Student: A methionine on a strand of the target, nicotinamidase from Enterobacteriaceae, meets both a helix and a strand of this 88-residue minibinder.

The target is: MTVYSAFFDNGRRQKTTLDDWLRDHEIDELIIMGLATDYCVKFTVLDALQLGYKVNVITDGCRGVNIQPQDSAHAFMEMSAAGATLYTLADWEETQE

The starting binder is: QLYMFAFKPKSKSKAEVHVFKNVDDVELSLNEKDELVLRVEEDGKSYEFIFGKTNLSEKEANELSKILRRIIKKSSSKEFFLFLFSSV

Structure prediction before any mutation:
Amino acid sequence: MTVYSAFFDNGRRQKTTLDDWLRDHEIDELIIMGLATDYCVKFTVLDALQLGYKVNVITDGCRGVNIQPQDSAHAFMEMSAAGATLYTLADWEETQE
Amino acid sequence: QLYMFAFKPKSKSKAEVHVFKNVDDVELSLNEKDELVLRVEEDGKSYEFIFGKTNLSEKEANELSKILRRIIKKSSSKEFFLFLFSSV
Repeated sequence: MTVYSAFFDNGRRQKTTLDDWLRDHEIDELIIMGLATDYCVKFTVLDALQLGYKVNVITDGCRGVNIQPQDSAHAFMEMSAAGATLYTLADWEETQE
Repeated sequence: QLYMFAFKPKSKSKAEVHVFKNVDDVELSLNEKDELVLRVEEDGKSYEFIFGKTNLSEKEANELSKILRRIIKKSSSKEFFLFLFSSV
């Protein structure tokens, strides 16, 4: 299985162009959701945090593979422990008022 | 508003990244082959991306589609939204 991250490909051996593109556009805060929570979403969030971005995750906008029933919950705990802010969509919407 | 939709089709060696500045509408749906499809409308033009086979139900795809629309409605010009999909 090839590990996918928006920031690093080929088993984390090469950067994608995303980091450079974001810096060129002066973007330092990300809002992330998608598929799958326990795979590319988790890896992308962890990579973004390591690269110095502020990361927000919309948890009810994520869906997991869940080979084990708790895989999504564990992935969210890893993201939070690494410094991501987790929102439900409703809570995030309240911050935009 | 700046939106990026990034995905890696199983048939390709690299992720595809698509960036939009002004999104008028989005929709996630399943086509007849049970492939996840993203439709984006920007400045009167429609773009369609086929992400690949998925085990999401039609209900789940609709739920995600509604979440995306609510985000588009509420987002500010300084936030960068990233929607990710990887076919497994």

Tutor: That is target Met33. All structures and binding changes here are computed predictions, not measurements. Substitutions always refer to the binder.

Student: In the binder's helix, Leu64 touches target Gly61 and Arg63, while Ile67 touches Met33, Gly61 and Leu89. What does L64Q+I67H do?

Tutor: Predicted affinity is lower. Gln64 hydrogen-bonds to the target's Gly61 backbone, and both new residues touch Met33, but this largely nonpolar patch probably prefers nonpolar partners.

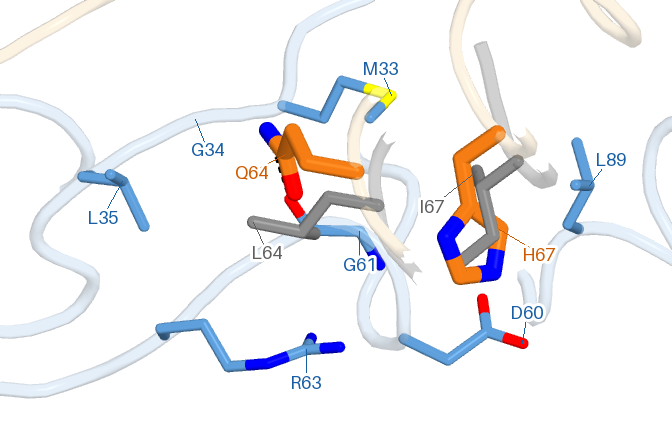
L64Q+I67H near target Met33, Gly61 and Leu89, with old side chains gray, new ones orange and target residues blue. Each close-up shows one of several predicted models, with close polar atoms joined by dashes; the description keeps to bonds found in a majority of the models.

Student: Binder Leu56 meets target Leu35 and Arg63; Phe80 meets Trp21, Leu22, Ile27 and Leu30; Leu84 meets Cys40, Val41 and Thr44. And L56I+F80Y+L84Y?

Tutor: The prediction hardly moves, so the start remains the running best. Ile56 keeps its partners, but both tyrosines lose backbone pairing and much packing. A new salt bridge from binder Glu60 to target Arg63 may compensate.

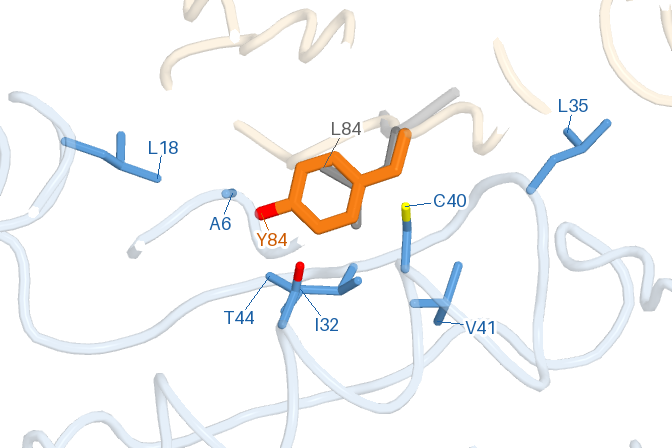
L84Y beside target Ala6, Cys40, Val41 and Thr44.

Student: What about S65V+R70K? Ser65 has no steady partner, while Arg70 touches target Leu89 and forms a salt bridge with Glu93.

Tutor: Predicted affinity is similar, and neither is kept. Val65 stays off the target and Lys70 loses the bridge, which suggests it is dispensable.

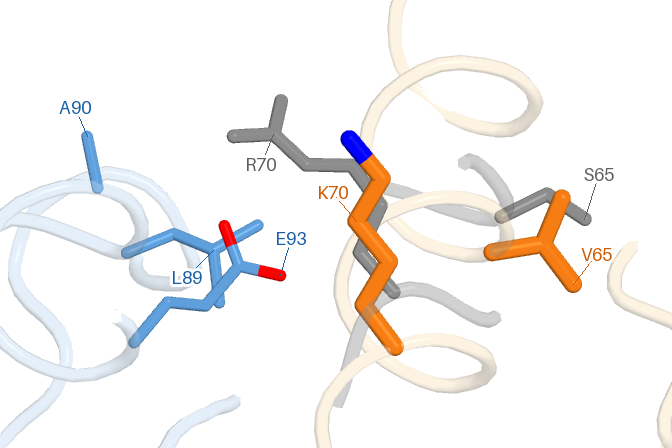
S65V+R70K with target Leu89 and Glu93.

Student: Helix residue Ile71 rests against target Leu89 and Trp92; strand residue Ser86 touches target Tyr4 and Cys40. How does I71V+S86Q fare?

Tutor: It outperforms the start in silico and becomes the running best. Val71 meets target Met33, Ile58 and Trp92, while Gln86 keeps serine's partners. The helix may settle better, but neither substitution can be credited alone.

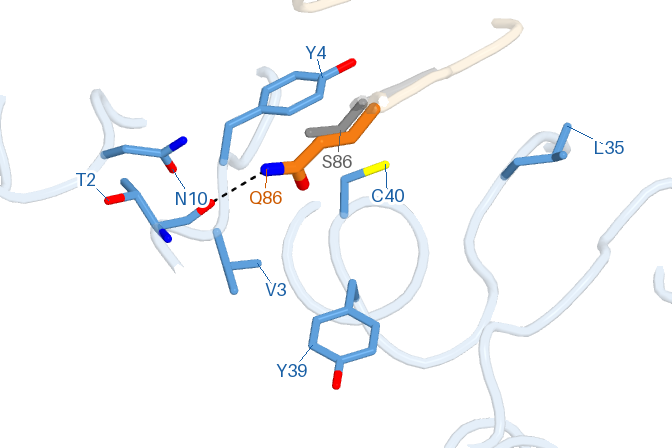
S86Q among target Tyr4, Leu35 and Cys40.

Student: Then V71I+F80Y, changing that valine and the phenylalanine beside target Trp21?

Tutor: A predicted loss. Ile71 trades target Met33 for Leu89, and Tyr80 loses Trp21, Leu22 and Leu30. Its hydroxyl may suit this greasy pocket poorly, although the earlier variant containing it breaks even.

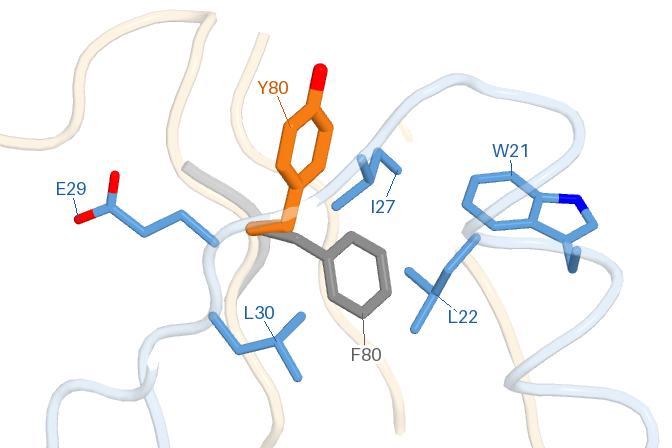
F80Y beside target Trp21, Leu22, Ile27 and Leu30.

Student: Binder loop residue Ser75 grazes target Ile31, Trp92 and Gln96, and Gln86 touches Tyr4 and Cys40. What happens with S75P+Q86S?

Tutor: The modelled interaction gets weaker. Pro75 has no stable contact, and Ser86 loses target Tyr4. Either a stiffer loop or the shorter side chain at 86 could be responsible.

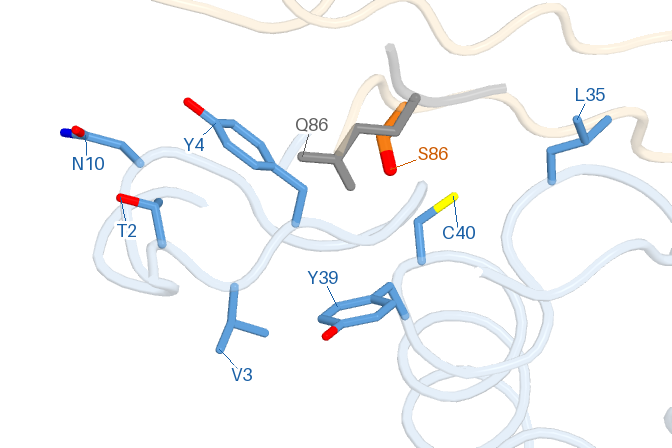
Q86S near target Tyr4, Leu35 and Cys40.

Student: And M4I+A15K+Q86I? Met4 touches target Leu18 and Trp21, Ala15 touches Tyr4, and Gln86 pairs with Leu35's backbone.

Tutor: This variant is predicted to bind more weakly. Ile4 keeps its partners, and Lys15 adds hydrogen bonds and a salt bridge with target Asp9. Ile86, however, loses the backbone pairing, which may outweigh those additions.

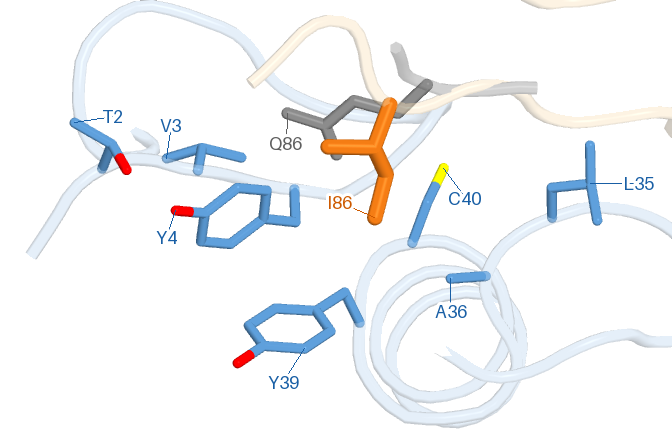
Q86I among target Tyr4, Leu35, Tyr39 and Cys40.

Student: M4G+F81L removes that methionine side chain and changes a strand residue lying against target Ile31 and Met33. The result?

Tutor: A predicted gain, and both are carried forward. Gly4 leaves the interface while Leu81 keeps the same partners. Binder Val17 and Lys21 now reach target Leu18 and Trp21 respectively, so less bulk perhaps lets neighbors approach.

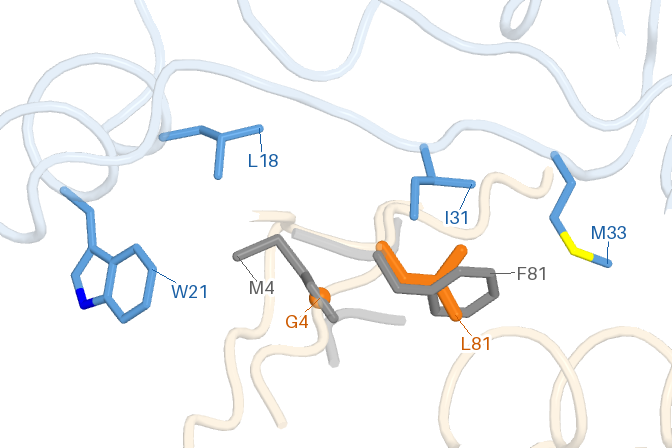
M4G+F81L with target Leu18, Trp21, Ile31 and Met33.

Student: Binder Leu68 touches target Met33, Val71 now touches Ile31 and Trp92, and Glu79 sits near Glu29 while hydrogen-bonding to Gln96. What of L68M+V71I+E79Q?

Tutor: It is predicted to bind more tightly, making it the running best. Met68 stays on Met33, Ile71 adds target Ile58 and Leu89, and Gln79 hydrogen-bonds to both Glu29 and Gln96. Replacing charge repulsion with a hydrogen bond plausibly helps, though packing changes too.

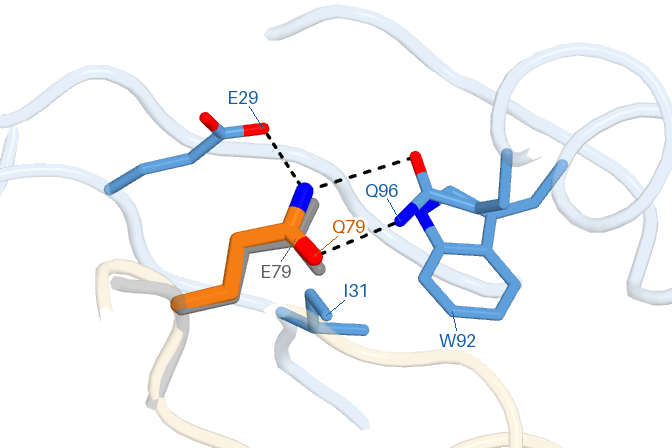
E79Q beside target Glu29, Ile31 and Gln96.

Student: How about K8F+S13E? Lys8 leans on target Tyr4, and Ser13, in a loop, brushes target Asp9.

Tutor: Predicted affinity stays level, so neither is adopted. Phe8 adds target Ser5, Ala6 and Cys40, and Glu13 pairs with Asn10's backbone. Binder Ala6 and Ala15 lose their hold on Tyr4, possibly cancelling the benefit.

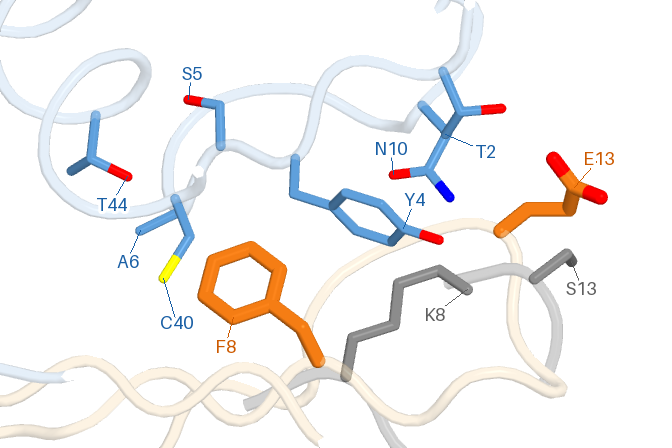
K8F+S13E near target Tyr4, Ala6, Asn10 and Cys40.

Student: Binder Glu63 forms a salt bridge with target Arg63, and Leu84 sits against Cys40, Val41 and Thr44. What does E63W+L84V give?

Tutor: A tie in silico, leaving the running best unchanged. Trp63 exchanges the bridge for packing and a hydrogen bond at target Asp60. Val84 preserves leucine's contacts, so a smaller aliphatic residue seems adequate.

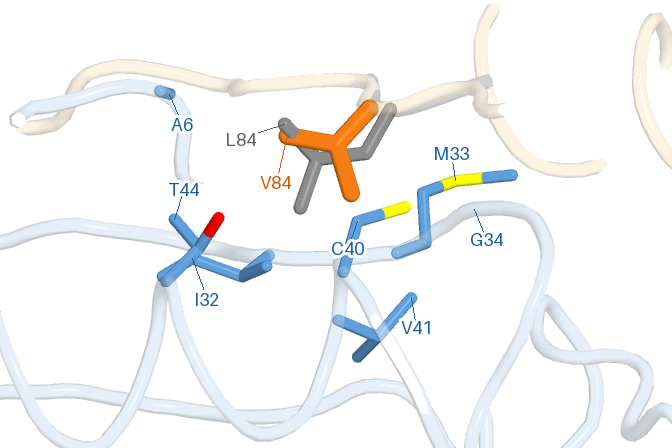
L84V facing target Cys40, Val41 and Thr44.

Student: And R70K+I71V, with Arg70 bridging to target Glu93 and Ile71 touching Ile31, Ile58, Leu89 and Trp92?

Tutor: The modelled interaction is about as strong, and the pair is not kept. The bridge disappears, and Val71 retains only Ile31 and Trp92. Both positions apparently tolerate conservative changes.

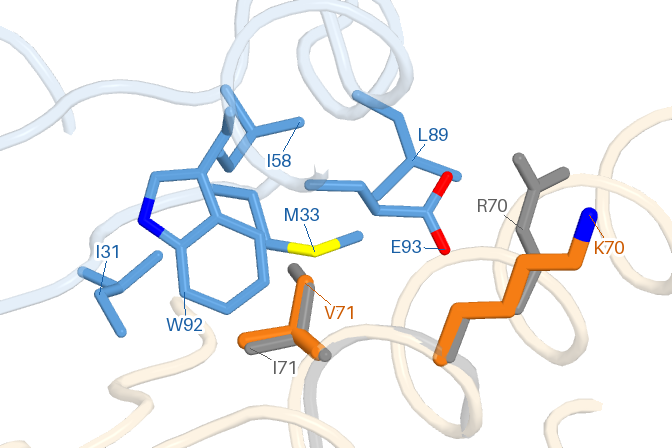
R70K+I71V with target Ile31, Ile58, Trp92 and Glu93.

Student: Binder Ala6 touches target Ala6 and hydrogen-bonds to Tyr4. Gln86 by now also reaches target Met1 and hydrogen-bonds to Thr2's backbone. What follows from A6G+Q86Y?

Tutor: It underperforms in silico. Gly6 loses its contacts, and Tyr86 gives up Met1 and Thr2. Glycine may loosen its strand, or tyrosine may be a poor stand-in for the amide.

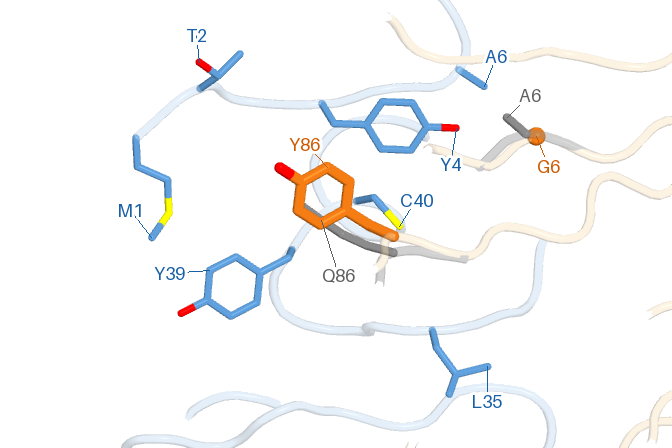
A6G+Q86Y near target Met1, Thr2, Tyr4 and Ala6.

Student: What if K8F+R70K are combined, at the contacts with target Tyr4 and Glu93?

Tutor: No appreciable change is predicted, so the running best stands. Phe8 again spreads across the target while binder Ala6 and Ala15 release Tyr4. Lys70 loses its bridge, but binder Lys74 forms one with Glu93, perhaps an even trade.

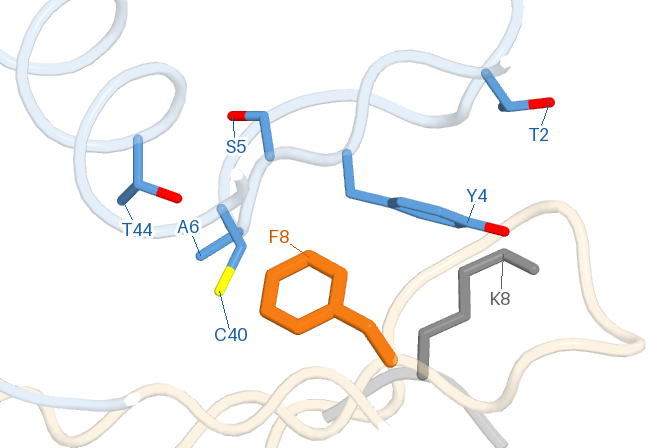
K8F beside target Tyr4, Ser5, Ala6 and Cys40.

Student: Binder Phe20 skims target Trp21, and Gln79 hydrogen-bonds to Glu29 and Gln96. How does F20I+Q79H compare?

Tutor: Predicted affinity is lower. Ile20 has no lasting contact, and His79 stays against target Glu29 and Ile31 without either hydrogen bond. Those lost bonds are a likely cause, though Ile20 could contribute.

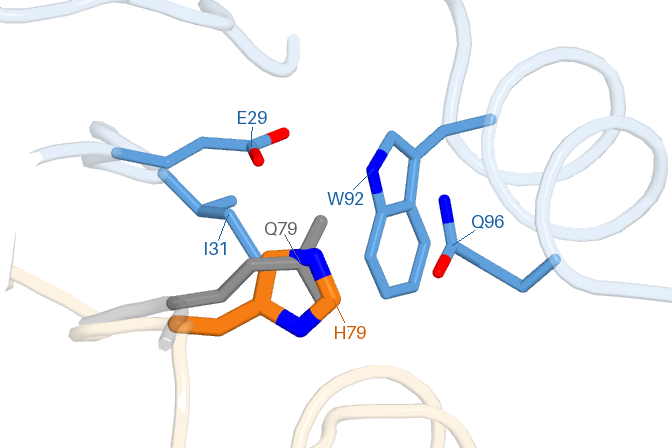
Q79H near target Glu29, Ile31 and Gln96.

Student: And A6L+F7I+R70A? Binder Ala6 bonds to target Tyr4, Phe7 grazes it, and Arg70 pairs with Glu93.

Tutor: The modelled interaction weakens. Leu6 and Ile7 are off the target, and Ala70 keeps only Leu89. Since lysine variants tolerate losing position 70's bridge, disruption around Tyr4 seems the likelier explanation.

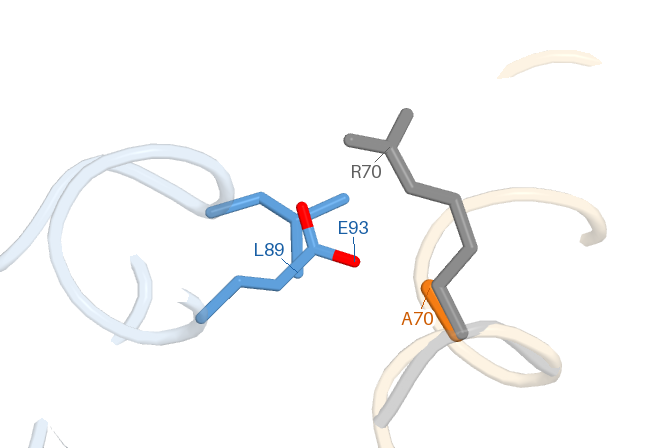
R70A beside target Leu89 and Glu93.

Student: Which design is best overall?

Tutor: The one carrying M4G+L68M+E79Q+F81L+S86Q, with position 71 back at isoleucine. Its predicted affinity is far higher than the start's, and its interface is modelled with confidence.

Its sequence is: QLYGFAFKPKSKSKAEVHVFKNVDDVELSLNEKDELVLRVEEDGKSYEFIFGKTNLSEKEANELSKIMRRIIKKSSSKQFLLFLFQSV

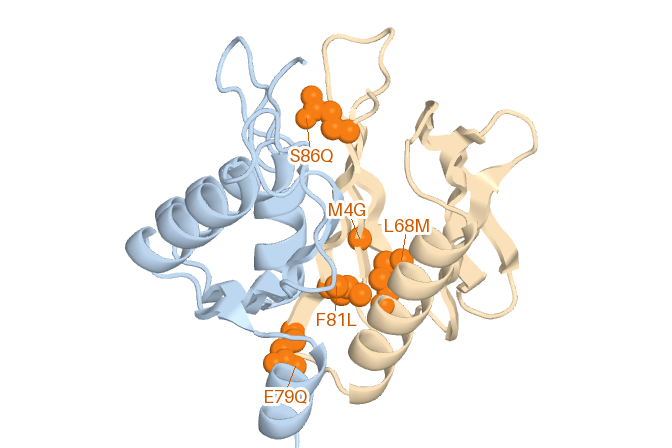
The final complex, with the target pale blue, the binder pale orange and side chains that differ from the start as orange spheres.

Student: So what does this target want from a binder?

Tutor: The predictions favor a strand, binder residues 80 to 86, whose backbone pairs along target Glu29 to Leu35. Its side chains are mostly nonpolar: phenylalanine at 80 for the Trp21 pocket, Leu81 and Phe83 against Met33, and leucine or valine at 84. The binder's helix covers Met33 and its neighbors with nonpolar residues at 64, 67 and 68, and isoleucine or valine at 71.

They also favor glutamine at 79, beside acidic target Glu29, and at 86, with alanine at binder position 6 near target Tyr4. Individual salt bridges seem to matter less. Because substitutions come in groups, these preferences are inferences, but the predictions argue against making 64 and 67 polar together, placing tyrosine at 80, or giving up the glutamines' hydrogen bonds.